The target is a PD-(D/E)XK nuclease superfamily protein: MASCSNCGARLTNSSHDLCLECFKKEKEIGYRYQVIKGRIAETIIEELFLTLDYNVFRYGMENSIPGVMTLLRGVRGDVAQNIKRMPDFVVQNKRTGEVFFVEVKFRADGEFNYEKLGGDDYPYRNAHIILVSKKHIKCATVEELKNGKEFQYLGSRKEFETDKETIIEFCKFAVQFFKDA

The starting design is a 71-residue minibinder: MSLEEELELVIKHFNMVFEEIQKLAEEINSGEDDEETRKEKNEVFTVLIKLNLDMLPVIIPLIERIIEQQQ

The site spans a strand surface (target Phe57, Val90, Gln92, Val99 and Phe101), nearby helices (Leu71, Val79, Asn82 and Ile83) and loops (Tyr59, Met86 and Tyr124). The binder lays two helices across it. Every structure here is predicted, and every binding outcome is inferred from those structures rather than measured. Each trial alters the template, meaning the best design so far, and is compared with it.

## Trial 1: N42I

What does N42I do in the binder's second helix? The variant is expected to be a much weaker binder. Asn42 hydrogen-bonds to target Gln92 and the Gly97 backbone. Isoleucine still rests against Gly97, but its side chain cannot form these bonds, which probably explains the loss.

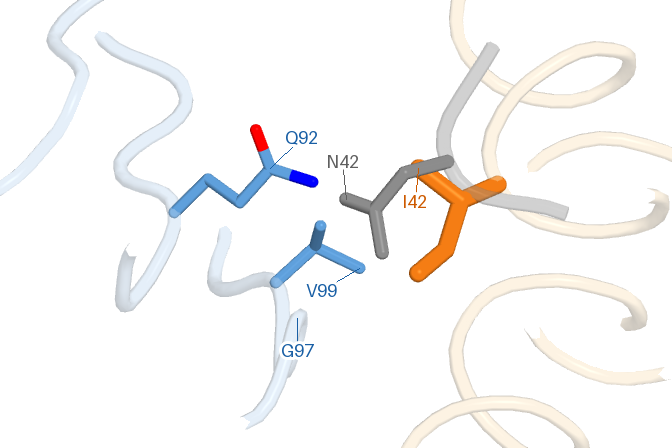
N42I beside target Gln92, Gly97 and Val99, with the old side chain gray, the new one orange and target residues blue. Throughout, dashed lines are the polar contacts of just the one model drawn; a bond that most other predictions lack is treated as absent in the text.

## Trial 2: F14M

How does F14M fare in the first helix? It performs about as well as the template in silico and is not kept. Phe14 touches target Ile83 and Met86, whereas methionine retains only Ile83. New hydrogen bonds from binder Gln22 and Glu26 to the target may compensate.

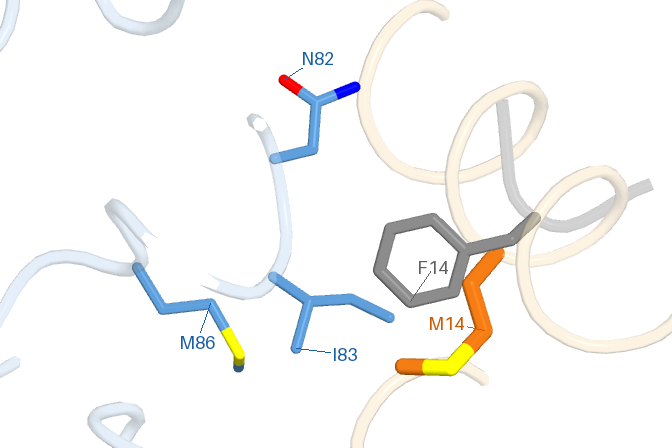
F14M beside target Asn82, Ile83 and Met86.

## Trial 3: R38E

What follows from R38E, a charge reversal in the second helix? It greatly underperforms in silico. Arg38 hydrogen-bonds to the backbone of target Thr96, and glutamate cannot replace it as a donor. That may matter, but the variant cannot be placed reliably on the target.

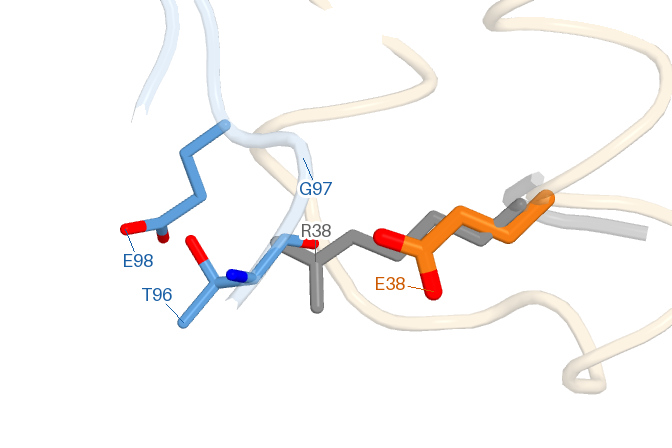
R38E near target Thr96, Gly97 and Glu98.

## Trial 4: E4Y+L53Q

How does E4Y+L53Q, one change per helix, compare? A much weaker binder is expected. Leu53 lies against target Tyr59, while glutamine instead hydrogen-bonds to the Arg58 backbone. Neither residue at binder position 4 makes a lasting contact, so lost hydrophobic packing is a plausible, unisolated cause.

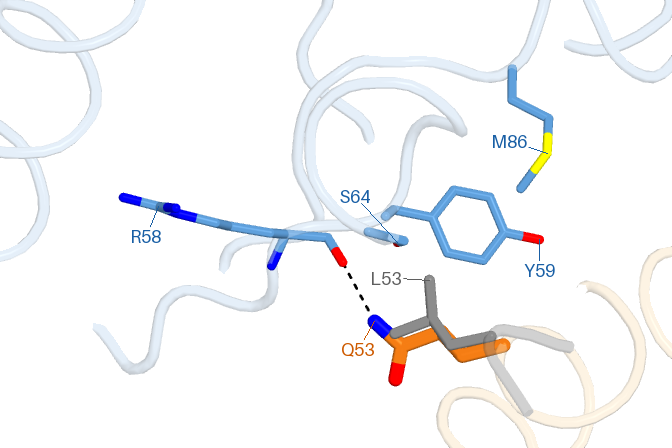
L53Q among target Arg58, Tyr59, Ser64 and Met86.

## Trial 5: F45M

What happens when F45M removes a ring from the second helix? The design underperforms by a wide margin in silico. Phe45 covers target Val90 and Val99, but methionine reaches only Val99, and hydrogen bonds to target Asn82 and Gly97 disappear elsewhere. A broad, rigid ring seems to suit this patch.

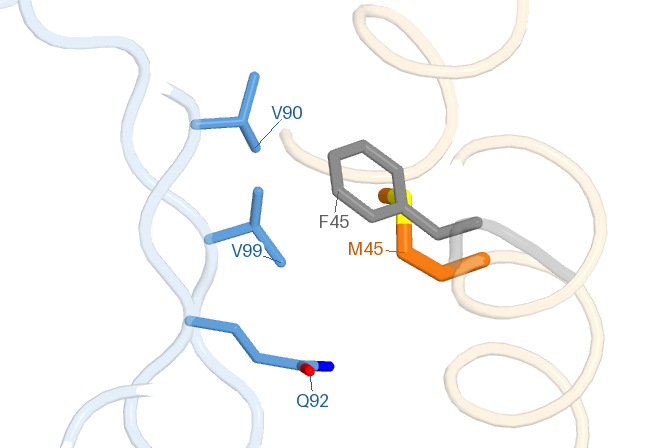
F45M beside target Val90, Gln92 and Val99.

## Trial 6: A25F+K50M

Where does A25F+K50M leave the design? It is expected to be a far weaker binder. In the first helix, Ala25 grazes target Val99, whereas phenylalanine meets Val99, Phe100, Phe101 and Asn126. Binder position 50, in the second, stays against target Phe57. Other packing against target Phe101 and Val90 is lost, so the added bulk may disturb the fit.

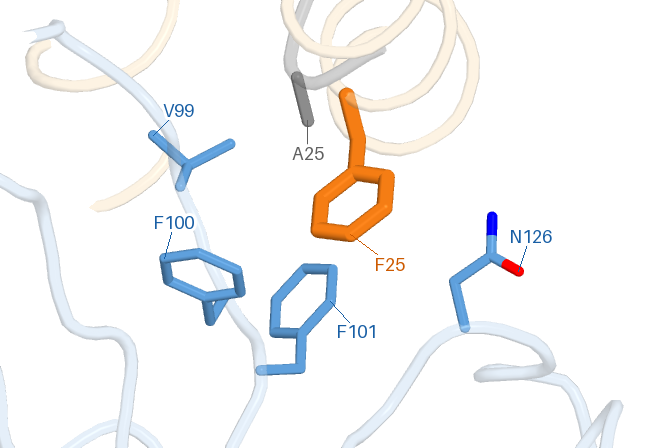
A25F with target Val99, Phe100, Phe101 and Asn126.

## Trial 7: N52L

What is the effect of N52L in the second helix? In silico, it underperforms heavily. Asn52 only brushes target Tyr59, and the leucine variant has no dependable placement. The contacts do not explain so large a loss.

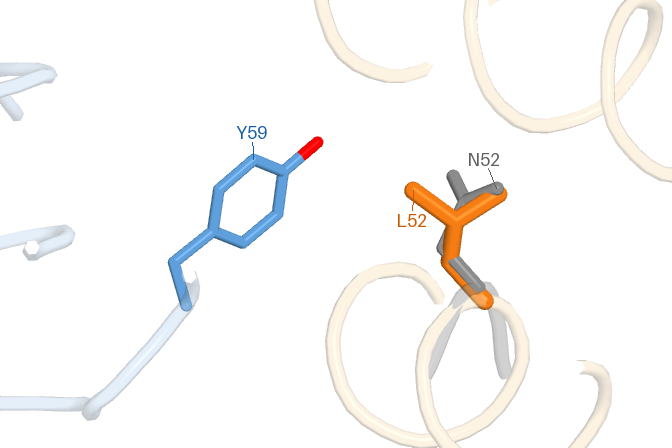
N52L beside target Tyr59.

## Trial 8: F18W

How does F18W, a larger ring in the first helix, fare? It outperforms the template in silico and is carried forward. Tryptophan keeps phenylalanine's contacts with target Asn82, Pro123 and Tyr124 and adds a hydrogen bond to Tyr124. Its ring NH, a donor that phenylalanine lacks, probably accounts for the gain.

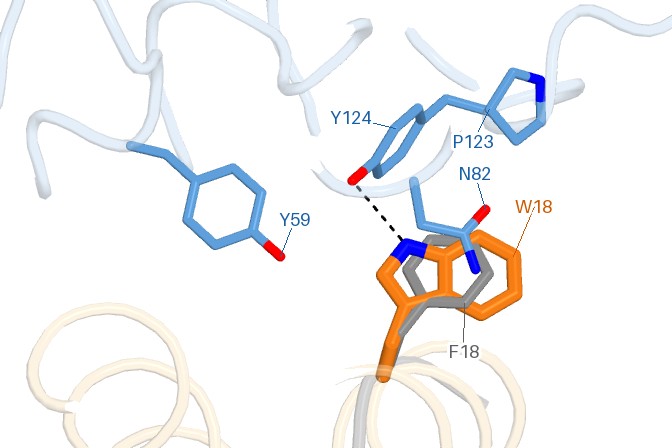
F18W among target Tyr59, Asn82, Pro123 and Tyr124.

## Trial 9: W18F+N42A

What does W18F+N42A do? The pair is expected to give a much weaker binder. Phe18 gives up the hydrogen bond to target Tyr124. Ala42 bonds to target Gln92 through its own backbone but loses Gly97. The drop exceeds the earlier gain from tryptophan, suggesting that both changes contribute.

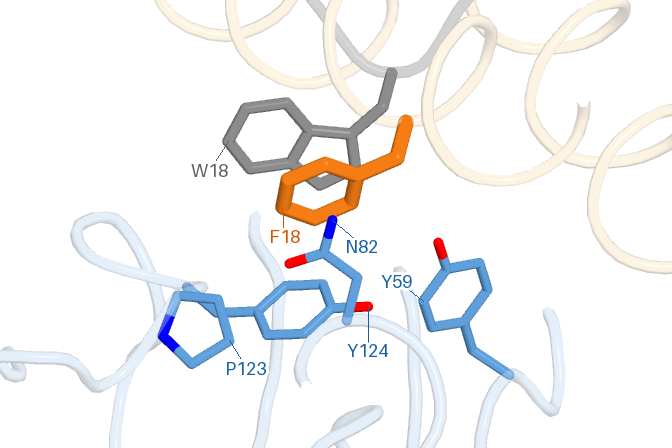
W18F among target Tyr59, Asn82, Pro123 and Tyr124.

## Trial 10: N42S+F45H

How does the second helix respond to N42S+F45H? The variant greatly underperforms in silico. Its placement is too uncertain to assign contacts. Serine may be too short for asparagine's bonds to target Gln92 and Gly97, and histidine too polar for target Val90 and Val99.

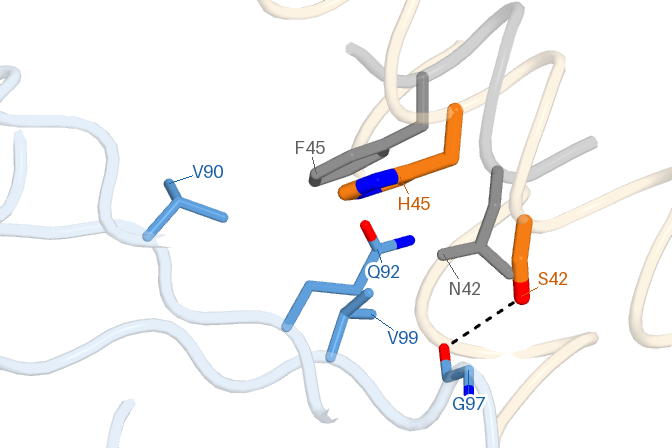
N42S+F45H near target Val90, Gln92, Gly97 and Val99.

## Trial 11: T46D+I67Q

What comes of T46D+I67Q, both in the second helix? This design is expected to be a far weaker binder. Position 46 trades packing against target Phe57 for a hydrogen bond to Gln92, while binder Gln67 meets target Leu71 more fully than isoleucine does. Binder contacts with target Asn82 are lost too, so the gains apparently fail to cover the losses.

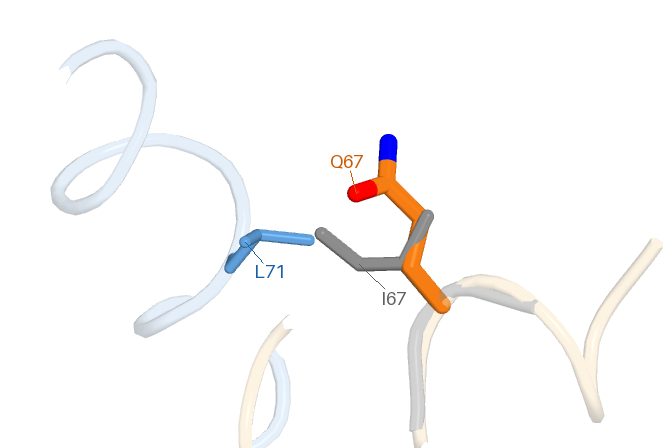
I67Q beside target Leu71, with the old binder laid onto the new pose.

## Trial 12: F14Y+N42H

How does F14Y+N42H compare? It underperforms sharply in silico, and no reliable arrangement emerges. Tyrosine adds a hydroxyl where Phe14 nestles against target Asn82, Ile83 and Met86. Histidine puts a ring where Asn42 bonds to target Gln92 and Gly97. Either could be responsible.

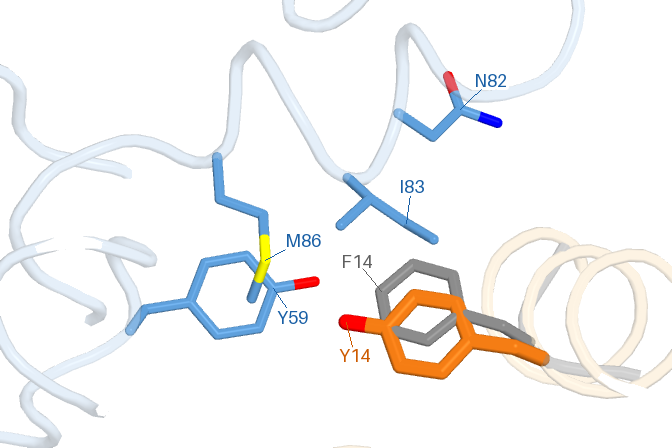
F14Y near target Tyr59, Asn82, Ile83 and Met86, with the variant laid onto the earlier design's pose.

## Trial 13: F14M+N42S

What about F14M+N42S at the same positions? A much weaker binder is expected. Met14 keeps only target Met86, and binder Ser42 scarcely reaches target Gln92 and Gly97. The binder shifts, losing contacts with target Asn82 while gaining a salt bridge to Arg76. Since F14M alone is neutral on the earlier template, suspicion falls on serine or the combination.

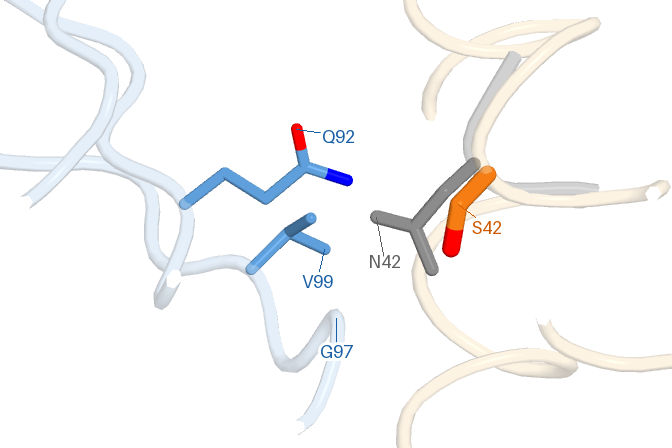
N42S beside target Gln92, Gly97 and Val99.

## Trial 14: T46V+I49N

What does T46V+I49N do on neighboring turns of the second helix? The result is expected to be a stronger binder and becomes the template. Valine, like threonine, lies against target Phe57, but without a hydroxyl. Asn49 gives up isoleucine's contact with target Val90, keeps Phe57 and Tyr59, and hydrogen-bonds to Tyr59. Binder Trp18 also leaves target Pro123 and gains Tyr59, Met86 and Pro87. Better-matched polarity at either position could explain the gain.

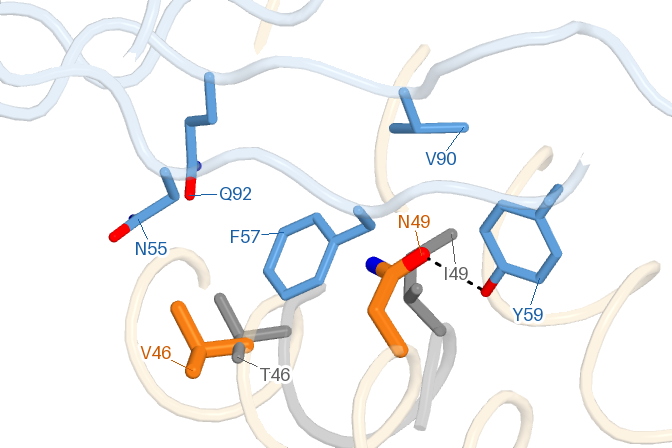
T46V+I49N with target Asn55, Phe57, Tyr59, Val90 and Gln92.

## Trial 15: V10T+P61M

How does V10T+P61M, one change per helix, fare? It outperforms the template in silico, and both changes are kept. Neither position touches the target consistently, before or after, so direct contacts offer no explanation. Removing proline may regularize the second helix, where binder Leu56 now reaches target Tyr59, but neither change is tested alone.

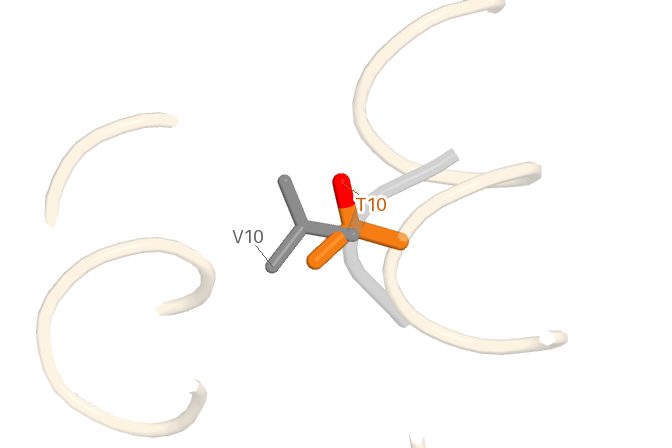
V10T, with no target residue close enough to be drawn.

## Trial 16: E32K+D54A

What follows from E32K+D54A, in the binder's loop and second helix? Predicted binding is about unchanged, and the template stays. Neither position engages the target steadily in either version, which may be why the shift in charge is tolerated.

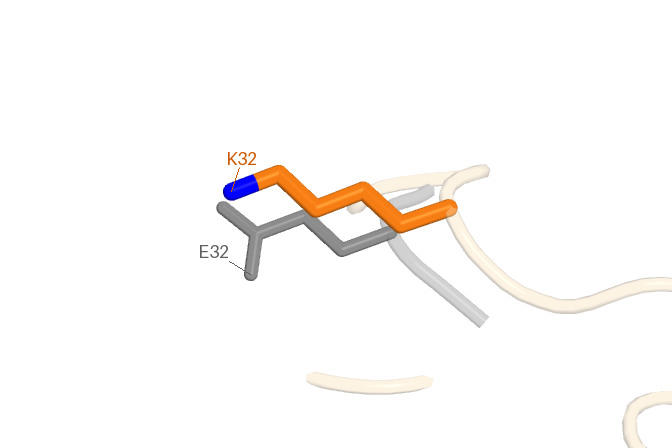
E32K, with no target residue near enough to show.

## Trial 17: N15E+N42I

What happens when N15E+N42I replaces an asparagine in each helix? The variant roughly matches the template in silico and is not kept. Ile42 loses the hydrogen bond to target Gln92. Binder position 15 exchanges a bond to the target's Val79 backbone for bonds to the backbone of Gln81, Asn82 and Ile83. Glutamate is a good acceptor for backbone NH groups and may offset the loss, or this template may depend less on Asn42.

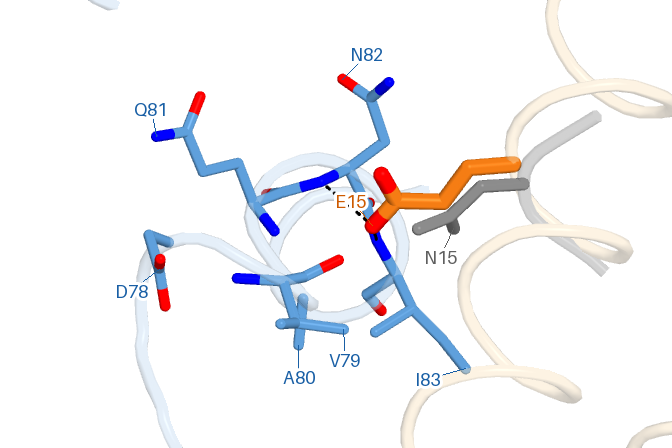
N15E beside target Asp78, Val79, Ala80, Gln81, Asn82 and Ile83.

## What the target wants

The best design carries V10T+F18W+T46V+I49N+P61M and is expected to be a far stronger binder than the starting design.

Its sequence is: MSLEEELELTIKHFNMVWEEIQKLAEEINSGEDDEETRKEKNEVFVVLNKLNLDMLPVIIMLIERIIEQQQ

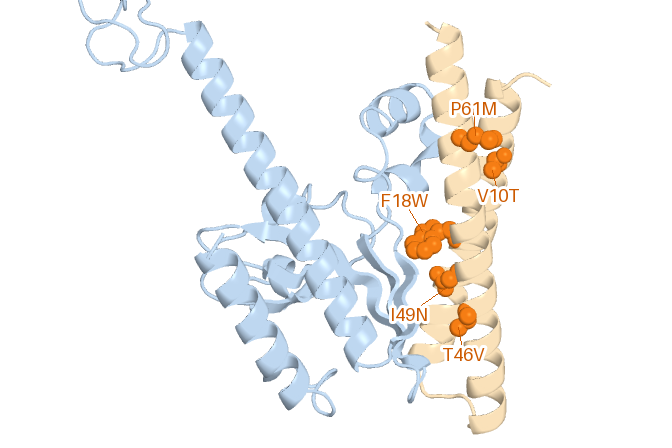
The final complex, with the target pale blue, the binder pale orange and side chains that differ from the start as orange spheres.

The predictions favor a hydrophobic face with well-placed hydrogen bonds. On the binder's first helix, they favor tryptophan at 18, which packs broadly and bonds to target Tyr124, a nonpolar side chain at 14, and a hydrogen-bonding one at 15. On the second, they favor phenylalanine at 45 over target Val90 and Val99, and asparagine at 42 facing target Gln92. Binder Val46, Asn49 and Leu53 cover the aromatic patch of target Phe57 and Tyr59. Away from direct contact, binder Thr10 and Met61 are favored as a pair.

The predictions argue against glutamate at binder position 38, methionine at 45 and leucine at 52. Replacing Asn42 is tolerated only in the variant that also carries Glu15. With less certainty, because they come paired with other changes, a bulky ring at 25, aspartate at 46 and glutamine at 53 are also disfavored.